An alanine near the end of a helix sat at the heart of this site, with the antibody's heavy chain both resting against it and hydrogen-bonding to its backbone. It belonged to the target, a response regulator from Mesorhizobium. All structures and binding effects described here were computed, and none was measured.

Target sequence: MRKPLALIVEDEPMIVVDIEASLKQAGFAVASEPSCVRARQILALVEPDVVILDVLLQDGVSSSVAEELVARNIPFVVYSATDIEDRGEAFKAGTFVEKPADDSVLVALASSMARHPRLANTLPSG

Starting antibody Fv: VH: QVQLVESGGGVVQPGRSLRLSCAASGFTLSSYTMHWVRQAPGKGLEWVAVISSFGGDTYSVDSVKGRFTISRDNSKNTLFLQMNSLRAEDTAVYYCAKRGSRGYRYRPLDVWGQGTTVTVSS VL: QSVLTQPPSVSAAPGQKVTISCSGSSSDFGIYFLSWYQQLPGTAPKLLIYDATNRASGIPDRFSGSKSGTSTTLGITGLQTGDEADYYCGTVDFSLLRRVFGGGTKLTVL

Predicted structure:
Amino acid sequence: MRKPLALIVEDEPMIVVDIEASLKQAGFAVASEPSCVRARQILALVEPDVVILDVLLQDGVSSSVAEELVARNIPFVVYSATDIEDRGEAFKAGTFVEKPADDSVLVALASSMARHPRLANTLPSG
Amino acid sequence: QVQLVESGGGVVQPGRSLRLSCAASGFTLSSYTMHWVRQAPGKGLEWVAVISSFGGDTYSVDSVKGRFTISRDNSKNTLFLQMNSLRAEDTAVYYCAKRGSRGYRYRPLDVWGQGTTVTVSS
Amino acid sequence: QSVLTQPPSVSAAPGQKVTISCSGSSSDFGIYFLSWYQQLPGTAPKLLIYDATNRASGIPDRFSGSKSGTSTTLGITGLQTGDEADYYCGTVDFSLLRRVFGGGTKLTVL
Repeated sequence: MRKPLALIVEDEPMIVVDIEASLKQAGFAVASEPSCVRARQILALVEPDVVILDVLLQDGVSSSVAEELVARNIPFVVYSATDIEDRGEAFKAGTFVEKPADDSVLVALASSMARHPRLANTLPSG
Repeated sequence: QVQLVESGGGVVQPGRSLRLSCAASGFTLSSYTMHWVRQAPGKGLEWVAVISSFGGDTYSVDSVKGRFTISRDNSKNTLFLQMNSLRAEDTAVYYCAKRGSRGYRYRPLDVWGQGTTVTVSS
Repeated sequence: QSVLTQPPSVSAAPGQKVTISCSGSSSDFGIYFLSWYQQLPGTAPKLLIYDATNRASGIPDRFSGSKSGTSTTLGITGLQTGDEADYYCGTVDFSLLRRVFGGGTKLTVL
């Protein structure tokens, strides 16, 4: 089985460093992006097995990223200190984890999501 | 069978425009991220642009930003590259390429067209 | 910022083995995302190897990929004159957010 890819979408560098190290120790290749614009750009190039997504980023609320993840059936953790009730329906498809949490919680969720992909790929080929 | 066929290349003077086409068959083009890659004479491969399968977002290499536009027409199953303000350094064979099939998360370029040649000279 | 480095040329006789290396910066090089492409003279590139070690559909098993540290290697055994081509490694650069290719290696079969 090839190495799973995790994408961290988070603009706080110290949070990224901690999560990245723990995910790499657990066997993930890791990419990280600090903004919605950059997250959308990397998603055009690769398909992560799981995403750790913050709600508020420097370029705004990450609802457009969440919408793309839902549309492509890419599983994600919503890792935020921010209430998501008013932020858009797409975030509800993710698994919410309130900041701060032990990295072991995020790694366990990411590992489970990477092994048990969501139902049917939305990009079939004939 | 899966196939990509480019057309629209030619010889033009600097500052002129060309539109390249890439006709896809054997798969639904809009279901895949599609790329343009070019190769200058005697040189290696250079990525030029991508159009995503979701939302139609586009990205390109800095040297062509503002001049080249990647697009697609889903009803014709065709990818395009509009090239404006052409420069001598844009001279190359232009290939369209498909991101690999599902199940490959790091998605190689698995199908390439034959290429179409663009020559920009005065 | 990734730079993929390949030797400019390699050569070997028919029936022999050759290897082609591809290396990048250890901080930016994602060897797990690397693909190998063959470009026969006057033709388009063709995918040989994806994810560093997996053969693409229809590629004979005399083509192989391997990885070690920050480097990957394309191996070709049982060389045939029809293998004379340019070979490129390519990956996704997560810093520049684009696809990048090595400079290419010209294989000559003597």

Numbering runs sequentially along each chain. Antibody residues are marked heavy or light, and unmarked residues, such as that alanine, A44, are the target's. Each mutant was made from the running best and compared with it.

## Heavy F54R + light V92I

Heavy F54, in CDR-H2, lay against E67, E68 and A71, while light V92, in CDR-L3, touched L45 and V46. Mutating both gave a large predicted loss. The complex could not be modelled reliably, so no contacts explained the result, and the starting design remained the running best.

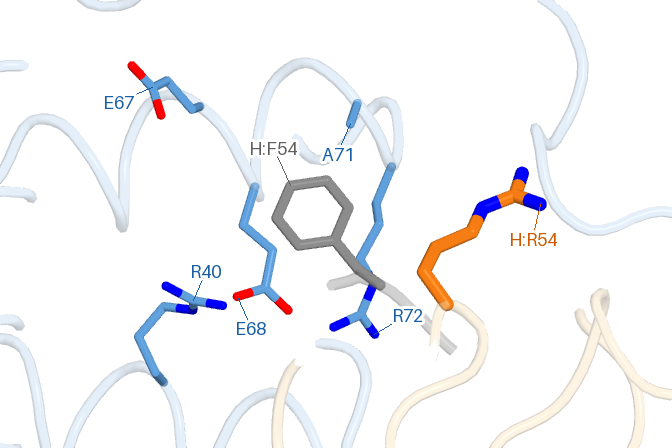
Heavy F54R laid onto the earlier pose near E67, E68 and A71, with the old side chain gray, the new one orange and target residues blue. The close-ups each come from a single predicted structure, whose polar contacts are dashed; the text goes by what most predictions agree on, which may be fewer bonds.

## Heavy G55E

Heavy G55, in CDR-H2, had no consistent contact with the target. Glutamate here was favored by the calculation and carried forward. It formed a salt bridge with R40, already the partner of heavy D57. That pairing probably outweighed both the nearby negative charge of E67 and the loss of the hydrogen bond from heavy T33 to the A44 backbone.

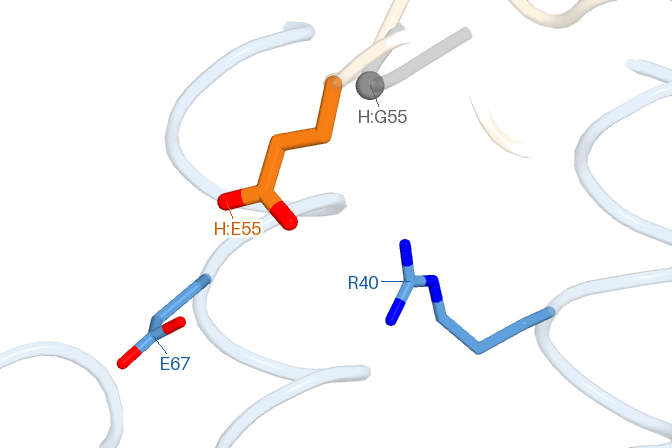
Heavy G55E with target R40 and E67.

## Heavy Y32N+F54H

Heavy Y32, in CDR-H1, touched P124 and G126 at the target's tail, and heavy F54 now lay against R40, E67, E68 and A71. This mutant was predicted to bind far worse and was dropped. No dependable pose emerged. Both replacements were smaller and more polar, which may have cost packing, but their effects could not be separated.

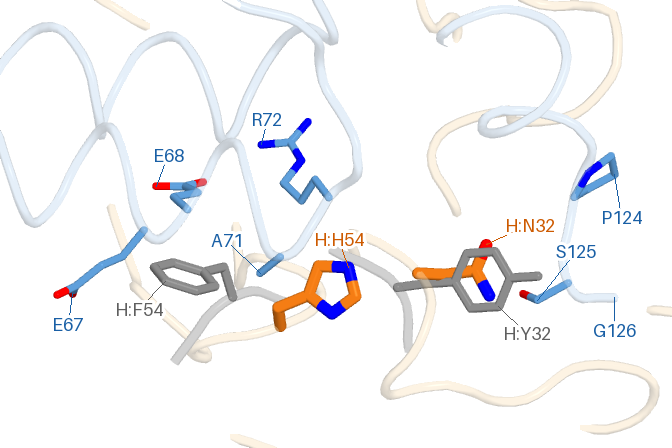
Heavy Y32N+F54H with target E67, E68, A71, P124 and G126.

## Light L97F

Light L97, in CDR-L3, nestled against R38, Q41 and I42 on the helix leading to A44. With phenylalanine, predicted binding was much weaker, and leucine stayed. The mutant had no trustworthy pose to inspect. Since both side chains are hydrophobic, a plausible inference was that the larger, rigid ring did not fit.

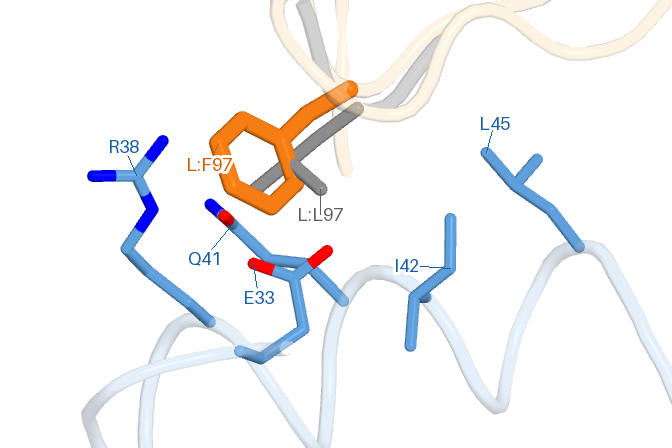
Light L97F with target R38, Q41 and I42.

## Heavy R107F

Heavy R107, in CDR-H3, leaned on E47 and formed a salt bridge with it. Phenylalanine brought a predicted gain and entered the running best. The ring settled against L5 and V46. An exposed salt bridge competes with water and often contributes little, so covering these hydrophobic side chains was probably the better trade.

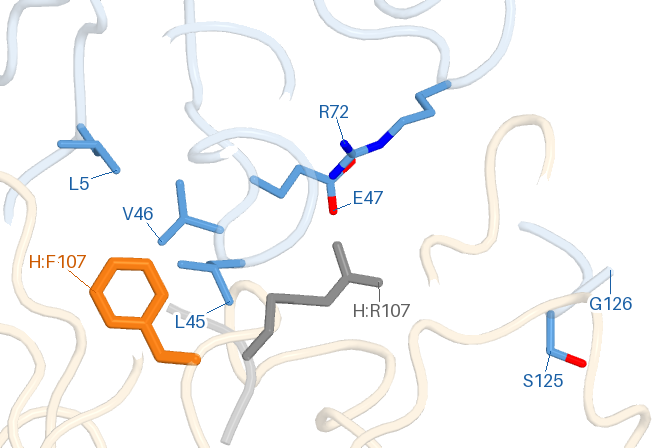
Heavy R107F with target L5, V46 and E47.

## Heavy F54R+R105F

Heavy F54 still covered R40, E67, E68 and A71. Heavy R105, in CDR-H3, paired with D49 and hydrogen-bonded to the K3 backbone, although it sat close to the positive R2. The calculation strongly disfavored this mutant, and neither mutation was kept.

Heavy R54 formed a salt bridge with E68 and touched A71, but also pressed against the like-charged R72. Heavy F105 found no lasting partner. Repulsion and the missing ring at heavy position 54 were plausible causes, though neither mutation was tested alone.

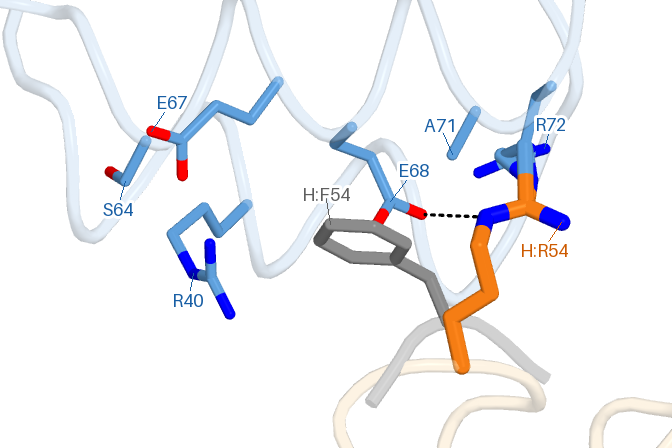
Heavy F54R with target R40, E67, E68, A71 and R72.

## Heavy R102D + light Y32D

Heavy R102, in CDR-H3, made no persistent contact, and light Y32, in CDR-L1, rested on K3. The predicted effect was positive, and both mutations were carried forward.

Heavy D102 only grazed T122 and L123, light D32 stayed against K3, and heavy S52 regained contact with A44. These contacts did not clearly explain the gain. A more negative binder may have suited the target's basic R2 and K3.

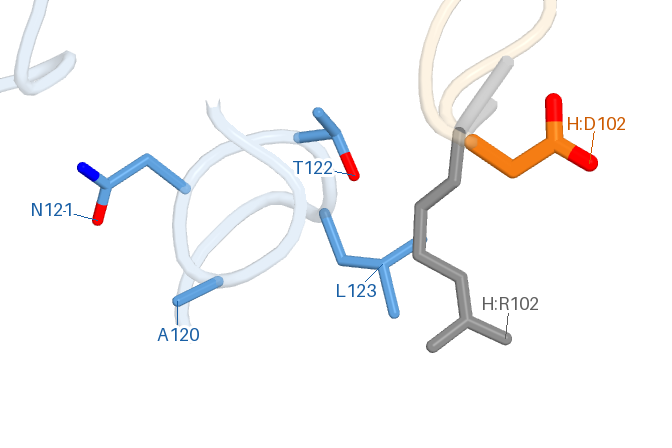
Heavy R102D with target T122 and L123.

## Heavy T33N+R105G

In this running best, heavy T33 in CDR-H1 only brushed A44, and heavy R105 no longer held the target steadily. The mutant was predicted to bind better and became the running best.

Heavy N33 hydrogen-bonded to the A44 backbone, while heavy G105 made no regular contact. The pose shifted: heavy Y106 gained packing against L45 and R72 and a hydrogen bond to R72. Heavy S52 and heavy R99 let go of A44, and the latter also escaped the like charge of R72. Asparagine's reach or glycine's flexibility could have allowed this rearrangement, so the credit belonged to the pair.

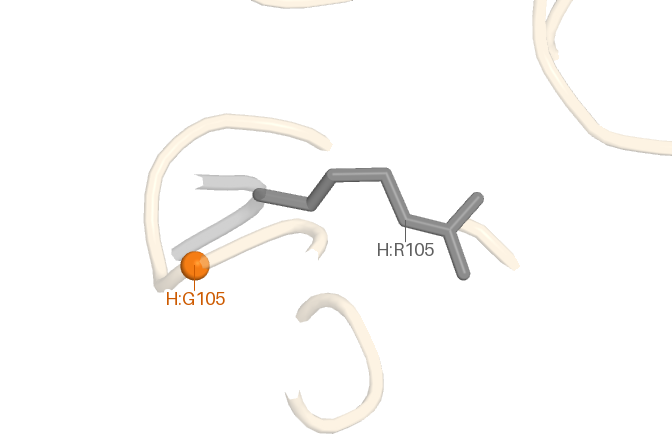
Heavy R105G, with no target residue near enough to be drawn.

## Heavy Y59R

Heavy Y59, in CDR-H2, lay across Q41 and A44. Arginine produced a predicted loss and was not kept. It touched Q41 but not A44, and the backbone of light L97 lost its hydrogen bond to Q41, although heavy S52 returned to A44. A flat ring probably covered this uncharged stretch of helix better than a flexible, charged chain.

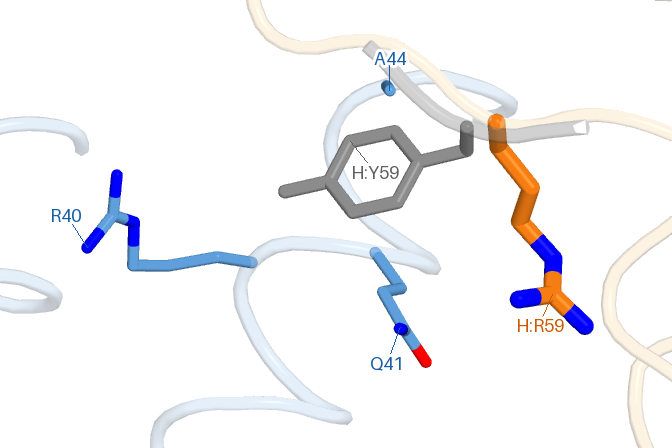
Heavy Y59R with target R40, Q41 and A44.

## Heavy Y106Q+F107W

In CDR-H3, heavy Y106 spanned L45, V46, E47 and R72 and hydrogen-bonded to R72, while heavy F107 covered L5 and V46. Predicted binding was weaker with the two mutations, so the running best stood.

Heavy W107 retained the phenylalanine's partners, but heavy Q106 kept only E47. Losing the tyrosine's broad contact was therefore the likelier cause, though a cost from the bulkier tryptophan could not be excluded.

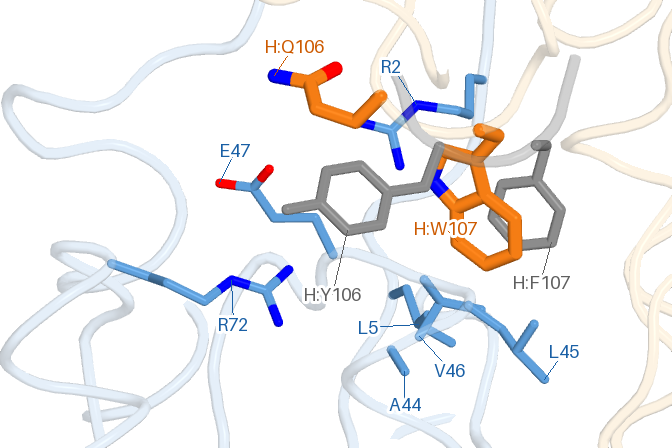
Heavy Y106Q+F107W with target L5, L45, V46, E47 and R72.

## Heavy D57N+F107Y

Heavy D57, in CDR-H2, formed a salt bridge with R40, and heavy F107 sat on L5 and V46. Predicted binding was about the same, and the mutant was not adopted.

Heavy N57 merely skimmed R40. Heavy Y107 kept V46, left L5 and hydrogen-bonded to the E47 backbone. The new bond may have offset the losses, or the salt bridge may have mattered little with heavy E55 also beside R40.

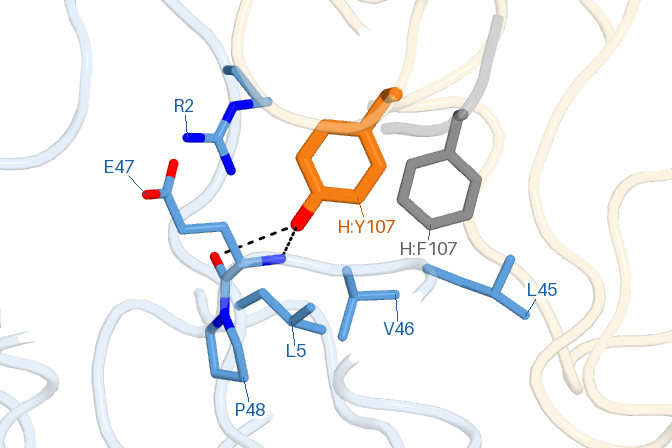
Heavy F107Y with target L5, V46 and E47.

## Light V92I+R99F

In CDR-L3, light V92 fitted against L45 and V46, while light R99 made only glancing contact with L45. The predicted effect was strongly negative, and both mutations were discarded.

Light I92 held L45 but lost V46, and light F99 had no stable contact. New packing elsewhere, including heavy V50 on L45, evidently did not compensate. Both mutants containing light V92I suffered large predicted losses, suggesting little room for an extra carbon, but each carried another mutation.

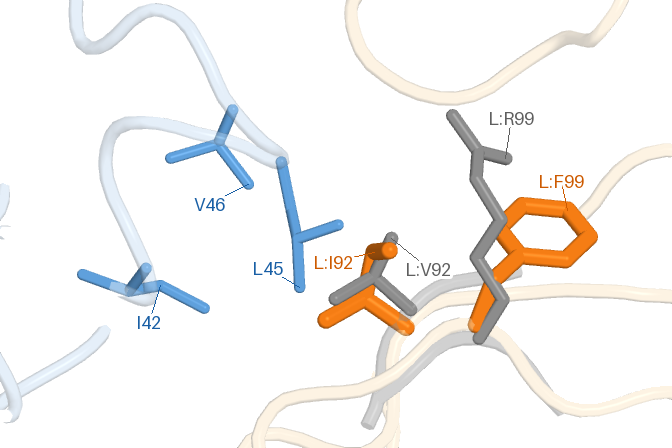
Light V92I+R99F with target I42, L45 and V46.

## Light N54E+L97A

Light N54, in CDR-L2, had no regular target partner. Light L97 touched E33, R38, Q41 and I42, and its backbone hydrogen-bonded to Q41. The predicted effect was roughly neutral, leaving the running best in place.

Light E54 scarcely reached M1. Light A97 kept the backbone bond and still touched Q41 and I42, while elsewhere heavy E55 lost its salt bridge to R40. Light position 97 seemed to tolerate shrinking better than enlargement, unless light N54E masked a cost.

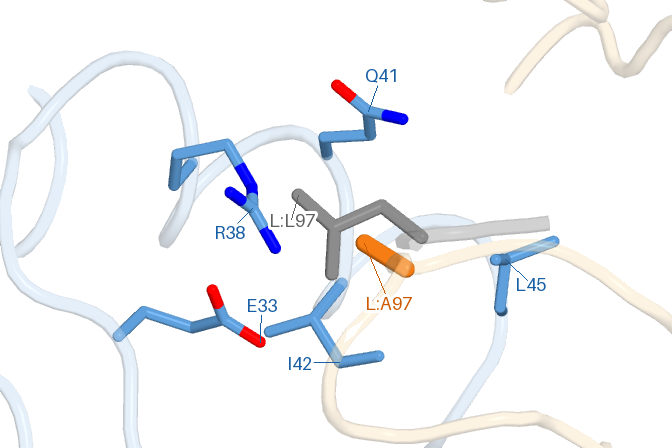
Light L97A with target E33, R38, Q41 and I42.

## Light F33Y

Light F33, in CDR-L1, rested against R2, L5 and A29. Tyrosine left predicted binding essentially unchanged and was not carried forward. The ring kept its partners and added a hydrogen bond to the K3 backbone. A hydroxyl must give up bonds to water to make such a contact, which may explain why it brought no net benefit.

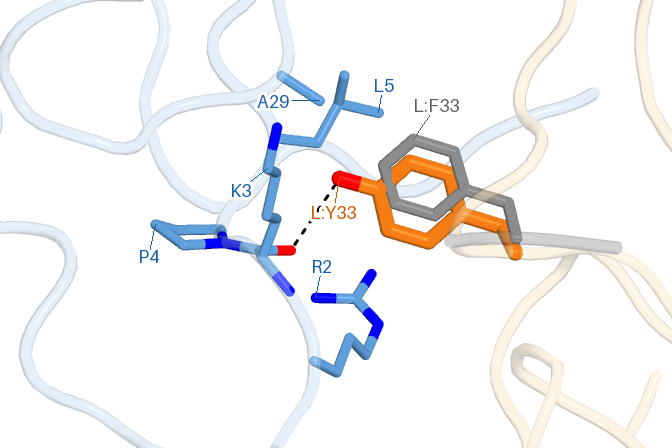
Light F33Y with target R2, K3, L5 and A29.

## Light F33Y+L97N

Light F33 again started against R2, L5 and A29, and light L97 against E33, R38, Q41 and I42. The calculation neither favored nor disfavored the pair, and the running best was retained.

Light Y33 again bonded to the K3 backbone. Light N97 kept the contacts with Q41 and I42 and added hydrogen bonds to E33 and the R38 backbone, while light F94 lost I42. Since light F33Y alone was neutral, asparagine appeared to be an even trade for the similarly sized leucine.

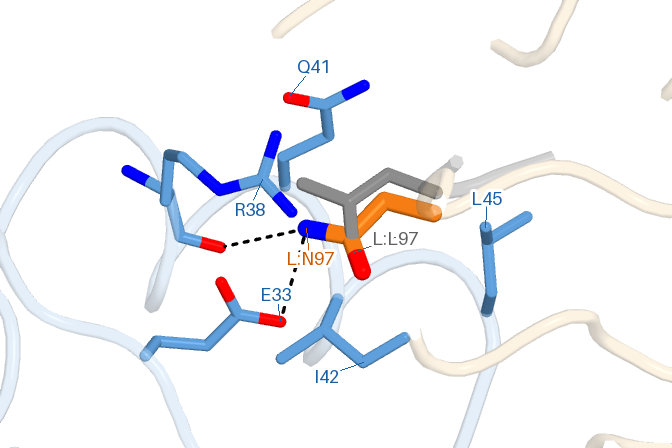
Light L97N with target E33, R38, Q41 and I42.

## The overall best and what the target wanted

The best design carried heavy T33N+G55E+R102D+R105G+R107F and light Y32D. It was predicted to bind far better than the start, with a confidently modelled interface.

Final sequence: VH: QVQLVESGGGVVQPGRSLRLSCAASGFTLSSYNMHWVRQAPGKGLEWVAVISSFEGDTYSVDSVKGRFTISRDNSKNTLFLQMNSLRAEDTAVYYCAKRGSDGYGYFPLDVWGQGTTVTVSS VL: QSVLTQPPSVSAAPGQKVTISCSGSSSDFGIDFLSWYQQLPGTAPKLLIYDATNRASGIPDRFSGSKSGTSTTLGITGLQTGDEADYYCGTVDFSLLRRVFGGGTKLTVL

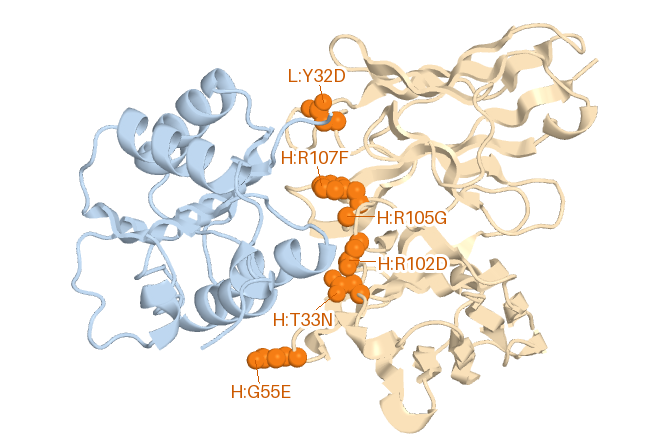
The whole final complex, with the target pale blue, the binder pale orange and side chains that differ from the start as orange spheres.

The predictions favored aromatic and hydrophobic cover over target L5, L45 and V46. Heavy Y106, heavy F107, light F33, light F94 and the compact light V92 supplied it, although light F94 was never varied. Along the central helix, they favored a ring at heavy 59 over Q41 and A44, and an acid at heavy 55 beside R40. Heavy N33, bonded to the A44 backbone, and light D32, beside R2 and K3, were favored together with their respective companions, heavy G105 and heavy D102.

The calculation disfavored a bulky ring at light 97, where smaller residues appeared acceptable, and arginine in place of the rings at heavy 59 and 107. It also argued against replacing heavy F54 or heavy Y106 with polar or charged residues and against enlarging light V92, though that evidence came only from paired mutations. Extra hydrogen bonds from light 33 and light 97 brought no predicted gain.